# Fitting a nanobody to holo-[acyl-carrier-protein] synthase

This site on holo-[acyl-carrier-protein] synthase places hydrophobic side chains close to both acidic and basic ones. A binder has to cover the greasy surface without leaving nearby charges buried and unpaired. Every structure and outcome here comes from computational prediction, and none from experiment.

Target sequence: MSGAVVLGVGVDLVHVPSFEQQLELAGSRFAGVFTPGERRDVADRAAGHGGGSGRHLAVRWAAKEALVKAWSASLFGEPPVMGDEALRQVEVVCDAWGRPRLRLLGAVATHLPDVETHLSLAHDADHALAYVLLTH

Starting nanobody: QLQLVETGGGLVKPGGSLRLSCVVSGFTLSYYGMAWVRQAPGKELEWVSDISAYYGSAYYADSVKGRFTISTDNAKNTLYLQMSSLKPEDTAVYYCARGKSPTSIMYEYWGQGTQVTVSS

Predicted complex (target, then binder):
Amino acid sequence: MSGAVVLGVGVDLVHVPSFEQQLELAGSRFAGVFTPGERRDVADRAAGHGGGSGRHLAVRWAAKEALVKAWSASLFGEPPVMGDEALRQVEVVCDAWGRPRLRLLGAVATHLPDVETHLSLAHDADHALAYVLLTH
Amino acid sequence: QLQLVETGGGLVKPGGSLRLSCVVSGFTLSYYGMAWVRQAPGKELEWVSDISAYYGSAYYADSVKGRFTISTDNAKNTLYLQMSSLKPEDTAVYYCARGKSPTSIMYEYWGQGTQVTVSS
Repeated sequence: MSGAVVLGVGVDLVHVPSFEQQLELAGSRFAGVFTPGERRDVADRAAGHGGGSGRHLAVRWAAKEALVKAWSASLFGEPPVMGDEALRQVEVVCDAWGRPRLRLLGAVATHLPDVETHLSLAHDADHALAYVLLTH
Repeated sequence: QLQLVETGGGLVKPGGSLRLSCVVSGFTLSYYGMAWVRQAPGKELEWVSDISAYYGSAYYADSVKGRFTISTDNAKNTLYLQMSSLKPEDTAVYYCARGKSPTSIMYEYWGQGTQVTVSS
């Protein structure tokens, strides 16, 4: 990483039971933030591990929030560029070995064209965590 | 300590109006998404409206659009829900909720609720 410049750092910690309750909130805009690819990946992981899909959605939510927080930090002193529509435009994708990466879509990609994202995810007990570093 | 305290509920006839208030403490209101969520007797929690002073945006459930208005007064750390043209189906406990971040539509802190009853 010689010569890389850190633009921002974001972290998000999610209490999975509380997140799962929120998924059941009638009429909320929450469900629309997950992409078809994310929903498919979560369904595949839940089937393979015998657990519910909630924890897998929770860690992807944490990743979206962490990206937005890192981006917000990079805009210090300037007004926000996007509202919560950004959350749907930040997608967690995994390779064949389950390693996660962020894919930036739509307007988010347009605003961050030369930015590298670095993602790490963790689960422990009732919590999911995501850490995002933005560099260029 | 972080607190959210709802007031302004009561008994009102159909077609009437009420304004709910949520006074917050322990955090700066304008840094977080805020919401009203209600629970009618025997029903699940239902999202009503949310607002971000940070983004300058507000959203409403279809069932309340045109009748309810969400707003904030950042100087008073107070969230409001102005309700008009009230219907019996608006009868519920109304909760104030705070999101985790300005962009979050996931709520992590909740008030104790205030009862709204719309009845002849």

Numbering runs sequentially along each chain rather than by an antibody scheme. Each step mutates the incumbent, the best binder so far.

## 1. Y54D+S104D

In the binder, CDR2's Tyr54 touches target Ser72 and Pro80, and CDR3's Ser104 hydrogen-bonds to target Glu65. True or false: Y54D+S104D strengthens binding.

False; predicted binding weakens, and the starting design stays. Asp54 reaches only target Gly83. Asp104 hydrogen-bonds to target Trp61 but sits near the target's acidic Asp12 and Glu65. Repulsion and lost packing may both contribute.

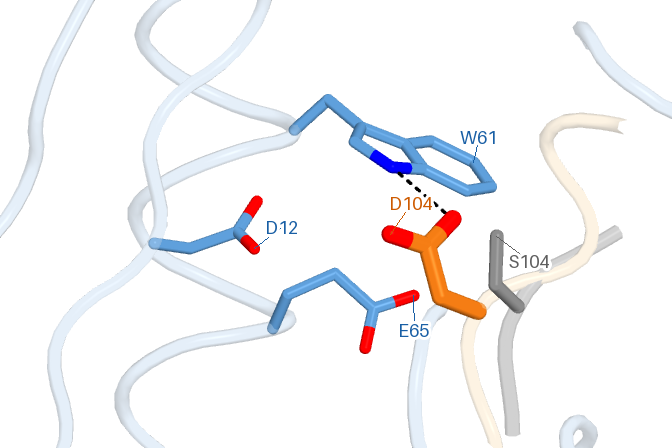
S104D beside target Asp12, Trp61 and Glu65, with the old side chain gray, the new one orange and target residues blue. Each close-up shows one of several predicted models, with close polar atoms joined by dashes; the description keeps to bonds found in a majority of the models.

## 2. S104K+Y107F

Binder Ser104 bonds to target Glu65, while Tyr107, also in CDR3, rests against target Gln22 and Leu25. Is S104K+Y107F likely to harm binding?

Yes, it is predicted to be harmful and is dropped. Phe107 contacts target Gln22 and Phe30. Lys104 forms a salt bridge with target Asp12 while binder Lys100 loses its own, suggesting that the lysines compete.

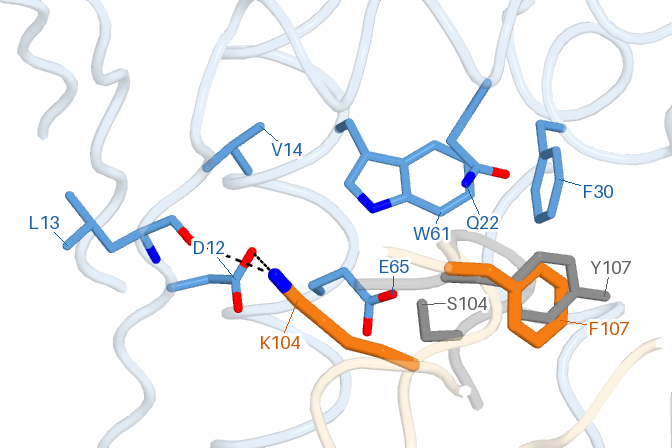
S104K+Y107F with target Asp12, Leu13, Gln22, Phe30 and Glu65.

## 3. T103Y

CDR3's Thr103 hydrogen-bonds to target Glu65 and touches Val68. Would T103Y count as affinity maturation?

No, predicted affinity stays flat, so threonine remains. The ring lies against target Val68, Lys69 and Ser72, and a hydrogen bond to Ser72 replaces the one to Glu65, apparently an even trade.

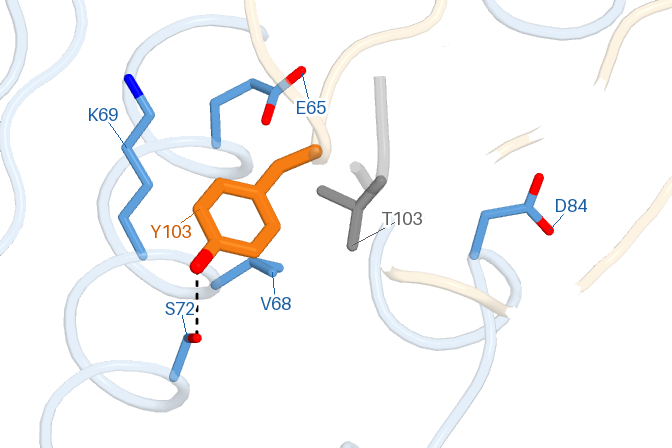
T103Y among target Glu65, Val68, Lys69 and Ser72.

## 4. D50Y+Y55A

In CDR2, Asp50 forms a salt bridge with target Arg29, and Tyr55 covers target Met82 and Gly83. Would D50Y+Y55A bind better or worse than the incumbent?

Worse; modelled binding drops, and the pair is discarded. Neither new residue keeps a stable contact. The cost could lie in the missing charge pair, the missing ring or both.

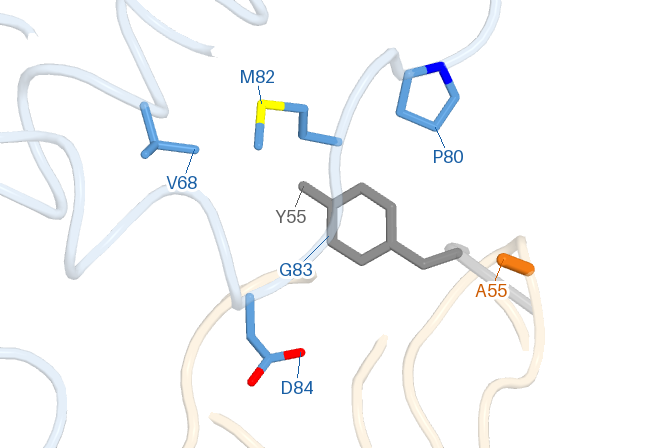
Y55A near target Pro80, Met82 and Gly83.

## 5. I105L

CDR3's Ile105 nestles against target Arg29, Phe30 and Trp61. Should we expect I105L to boost binding?

Yes, a boost is predicted, and I105L joins the incumbent. Leucine keeps those partners and also reaches target Asp84. Branching farther from the backbone probably lets the same hydrophobic bulk fit better.

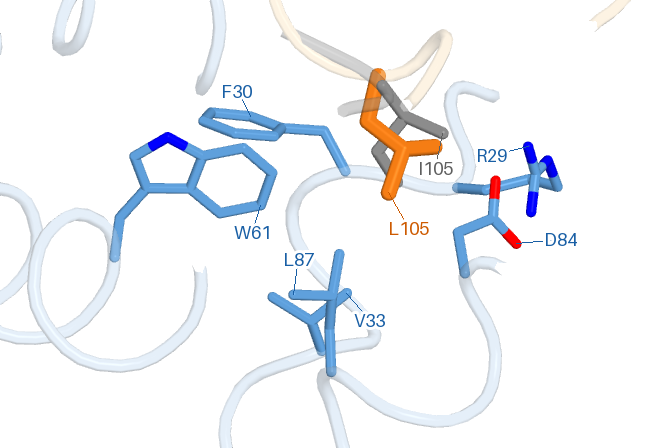
I105L with target Arg29, Phe30, Trp61 and Asp84.

## 6. Y55Q

Binder Tyr55 now lies along target loop residues Pro80, Met82 and Gly83. Does Y55Q give a better, worse or equivalent binder?

A worse binder, by prediction, so tyrosine stays. Glutamine only grazes target Glu85, and the framework loses a backbone hydrogen bond to target Ala26. A flexible amide seems a poor substitute for the broad ring.

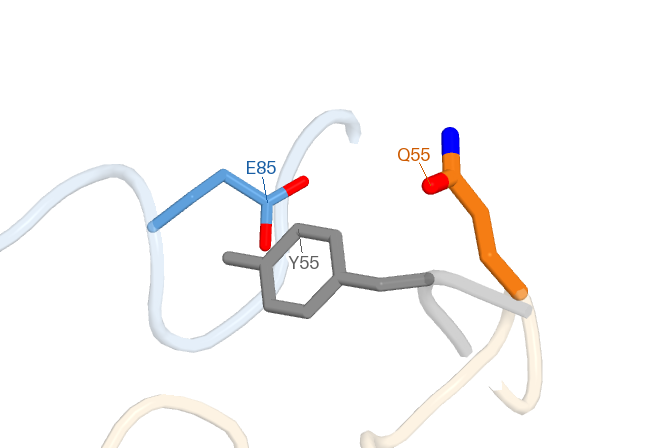
Y55Q near target Glu85, with the old binder overlaid on the new pose.

## 7. Y54R+M106I

Binder Tyr54 touches target Pro80, and CDR3's Met106 sits among target Phe19, Gln22, Phe30 and Trp61. True or false: Y54R+M106I strengthens binding.

False; predicted binding gets far weaker, and the incumbent stands. Arg54 merely brushes the target, while Ile106 loses target Phe30 and Trp61. Isoleucine may be poorly shaped for this aromatic cluster, though either mutation could be responsible.

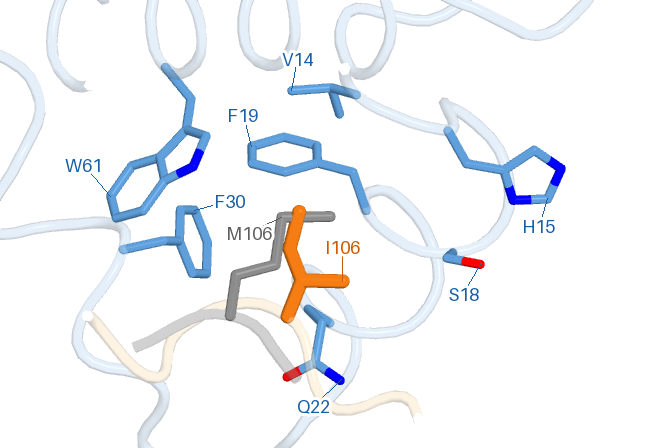
M106I with target Phe19, Gln22, Phe30 and Trp61.

## 8. M106L

Binder Met106 still contacts target Phe19, Gln22, Phe30 and Trp61. Is M106L likely to be harmful?

No, it is predicted to be neutral, and the incumbent is unchanged. Leucine gives up target Phe30 but holds the others, including Trp61, which apparently preserves enough hydrophobic packing.

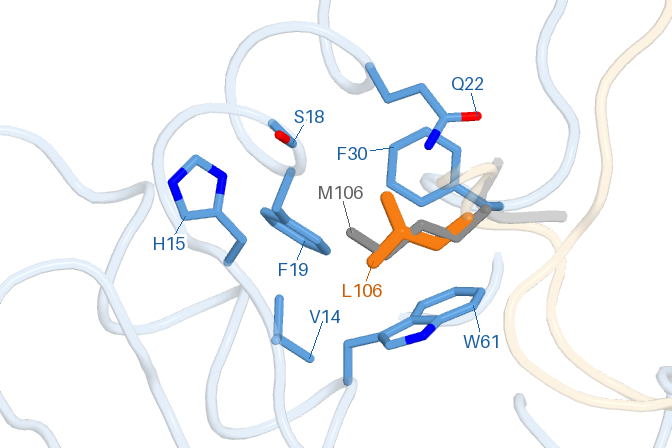
M106L with target Phe19, Gln22, Phe30 and Trp61.

## 9. K100D+L105P

CDR3's Lys100 pairs with target Asp12 and hydrogen-bonds to the backbone of target Leu13. Binder Leu105 touches target Arg29, Phe30, Trp61 and Asp84. Would K100D+L105P mature affinity?

No, it sharply erodes computed affinity and is rejected. Asp100 finds no lasting partner, and Pro105 keeps only target Phe30 and Trp61. Both charge reversal and reduced packing are plausible causes.

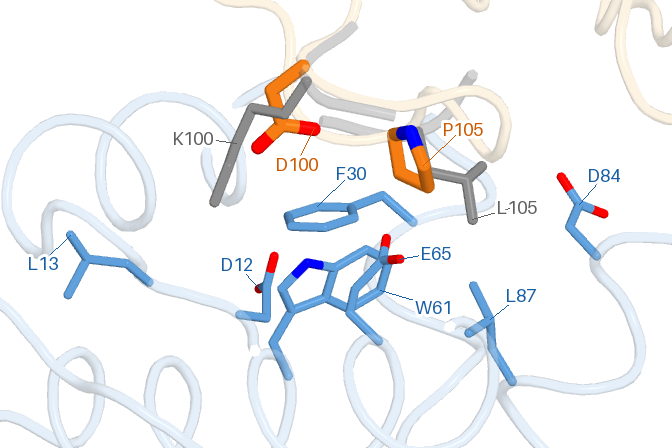
K100D+L105P with target Asp12, Leu13, Phe30 and Trp61.

## 10. Y107T

Binder Tyr107 leans on target Gln22 and Leu25, and its backbone hydrogen-bonds to that glutamine. If we ordered Y107T, should it bind better or worse?

Neither; the prediction is about the same, so the incumbent stays. Threonine loses the packing but keeps the backbone bond and adds another to target Gln22. The ring appears dispensable here.

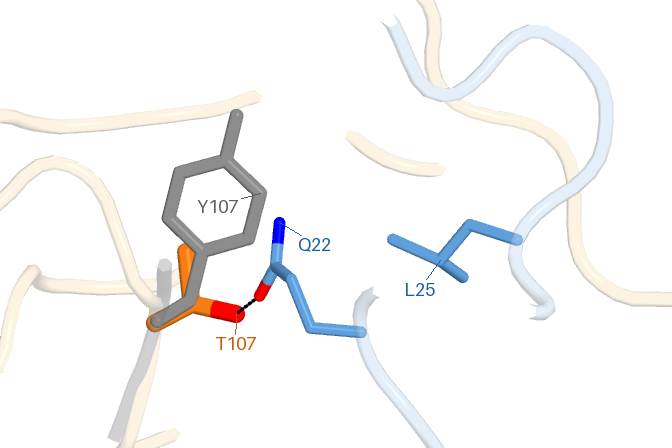
Y107T beside target Gln22 and Leu25.

## 11. L105P

Binder Leu105 lies against target Arg29, Phe30, Trp61 and Asp84. Should we expect a boost from L105P alone?

No, expect a steep decline; leucine stays. Proline loses target Arg29 and Asp84, and its rigid backbone, lacking an amide hydrogen, may strain CDR3. This mutation could explain step 9 by itself, leaving the cost of K100D unknown.

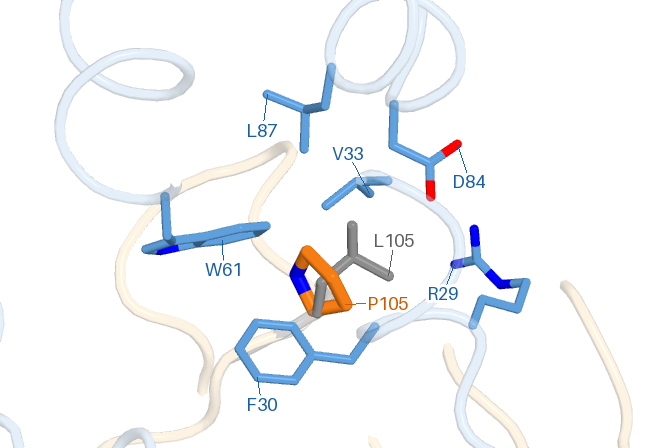
L105P with target Arg29, Phe30, Trp61 and Asp84.

## 12. S104W

In this incumbent, Ser104 only skims target Arg29 and Asp84. Is the S104W binder better, worse or equivalent?

Worse, as modelled, so serine remains. Tryptophan contacts target Asp12, Val14, Trp61 and Glu65, but binder Leu105 loses target Trp61 and Asp84. The bulky ring probably gains its contacts by displacing a useful neighbor.

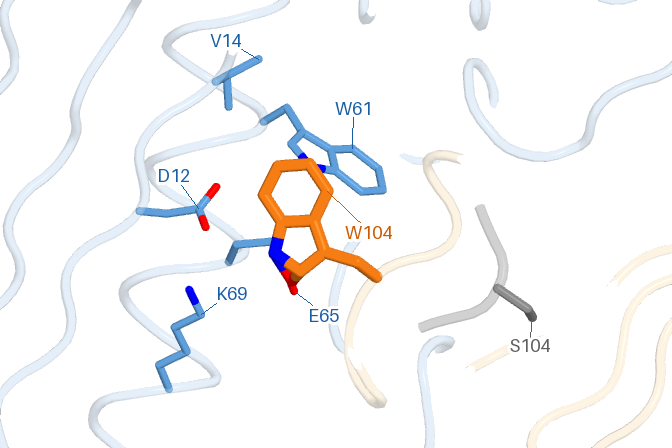
S104W with target Asp12, Val14, Trp61 and Glu65, the old binder overlaid on the new pose.

## 13. K100Y+Y107Q

Binder Lys100 engages target Asp12 and Leu13, while binder Tyr107 meets target Gln22 and Leu25. True or false: K100Y+Y107Q strengthens binding.

False; computed binding is far weaker, and neither mutation is kept. Tyr100 offers target Asp12 a hydrogen bond instead of a salt bridge, and Gln107 loses target Leu25, as do framework Val37 and Trp47. Since position 107 tolerates threonine, the lost charge is the likelier cause, though it is not isolated.

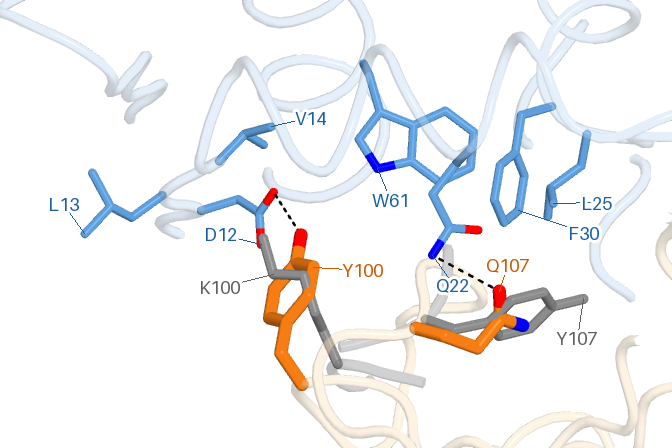
K100Y+Y107Q with target Asp12, Leu13, Gln22 and Leu25.

## 14. S101D+Y107F

CDR3's Ser101 hydrogen-bonds to target Glu65, and binder Tyr107 rests on target Gln22 and Leu25. Is S101D+Y107F likely to harm binding?

No, it is predicted to help, and both mutations enter the incumbent. Asp101 forms a salt bridge with target Lys69, despite lying near target Asp12. Phe107 keeps its backbone bond and shifts onto target Phe30, which binder Trp47 and Asp50 now touch too. The charge pair, the repacking or both may supply the gain.

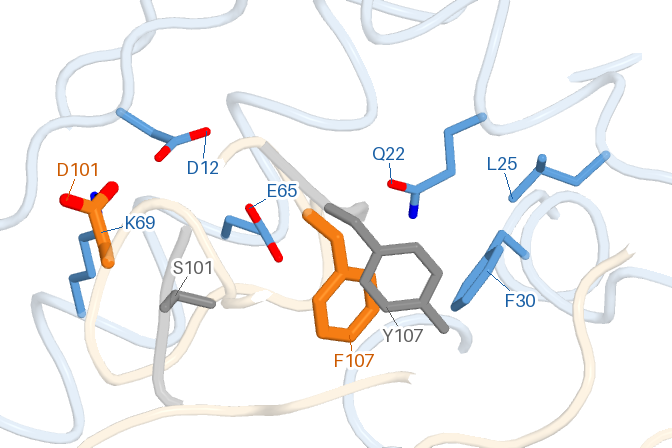
S101D+Y107F with target Asp12, Gln22, Phe30, Glu65 and Lys69.

## 15. Y55F

Binder Tyr55 now contacts target Val68, Gly83 and Asp84. Would Y55F be an affinity-maturing change?

No, predicted affinity erodes, and tyrosine is retained. Phenylalanine touches the same residues, so local contacts do not explain the result. Elsewhere, binder Trp47 and Asp50 lose target Phe30, perhaps reflecting a shifted pose.

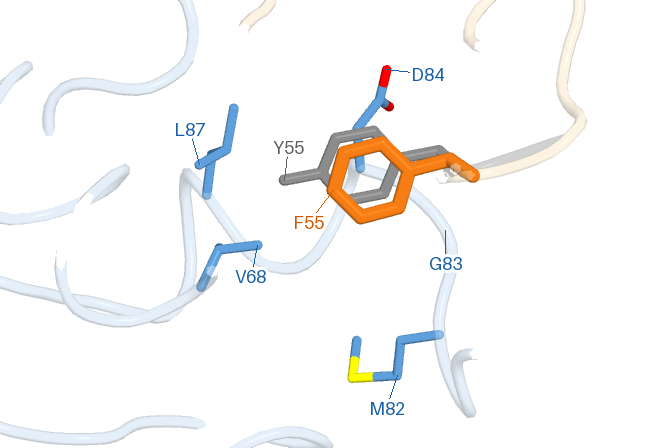
Y55F beside target Val68, Gly83 and Asp84.

## 16. D50N+Y59F

Binder Asp50 pairs with target Arg29 and touches Phe30. CDR2's Tyr59 contacts target Arg29 and hydrogen-bonds to Asp84. Would D50N+Y59F bind better or worse than the incumbent?

Much worse; predicted binding falls sharply, and the pair is dropped. Asn50 has no steady contact, while Phe59 keeps its packing without the hydrogen bond. Both mutations roughly preserve shape, which points to the lost polar interactions without saying which matters more.

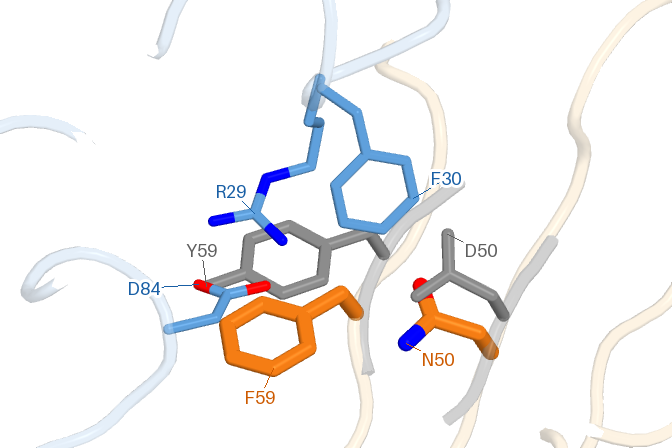
D50N+Y59F with target Arg29, Phe30 and Asp84.

## 17. T28S+M106L

CDR1's Thr28 makes no stable target contact, and binder Met106 now touches target Val14, Ser18 and Phe19. Should we expect T28S+M106L to boost binding?

Yes, a boost is predicted, and both are kept. Binder Ser28 stays unengaged, while Leu106 contacts target Val14, Phe19, Gln22 and Trp61. M106L is neutral in step 8, but here it restores packing that methionine has lost. Its value may depend on its neighbors, although T28S could also contribute.

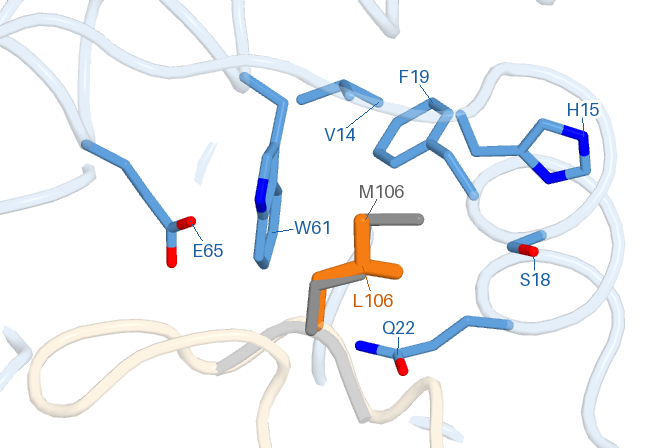
M106L among target Val14, Phe19, Gln22 and Trp61.

## What this target wants

The best design is T28S+S101D+I105L+M106L+Y107F. It has a confidently modelled interface and is predicted to bind far better than the start.

Final sequence: QLQLVETGGGLVKPGGSLRLSCVVSGFSLSYYGMAWVRQAPGKELEWVSDISAYYGSAYYADSVKGRFTISTDNAKNTLYLQMSSLKPEDTAVYYCARGKDPTSLLFEYWGQGTQVTVSS

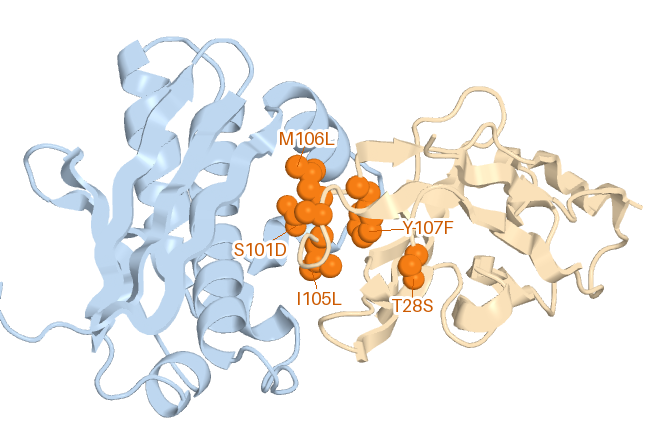
The whole final complex, with the target pale blue, the binder pale orange and mutated side chains as orange spheres.

The predictions favor a hydrophobic CDR3 patch against target Phe19, Phe30 and Trp61. Binder Leu105 has the clearest support, while Leu106 and Phe107 appear in gains only alongside other mutations. The framework around binder Trp47 holds the target loop from Leu25 to Ser28, though no step tests it.

Around that patch, they favor complementary charges: binder Lys100 facing target Asp12 and Glu65, binder Asp101 facing target Lys69, and binder Asp50 facing target Arg29. The evidence for each comes from paired mutations. They also favor keeping a small serine at binder position 104 and tyrosine at 55, with less direct support for the tyrosines at 54 and 59.

The predictions argue against proline at 105, bulk or charge at 104, and removing the charges at 50 or 100. New contacts seem to offer little when they displace those a neighboring residue already makes.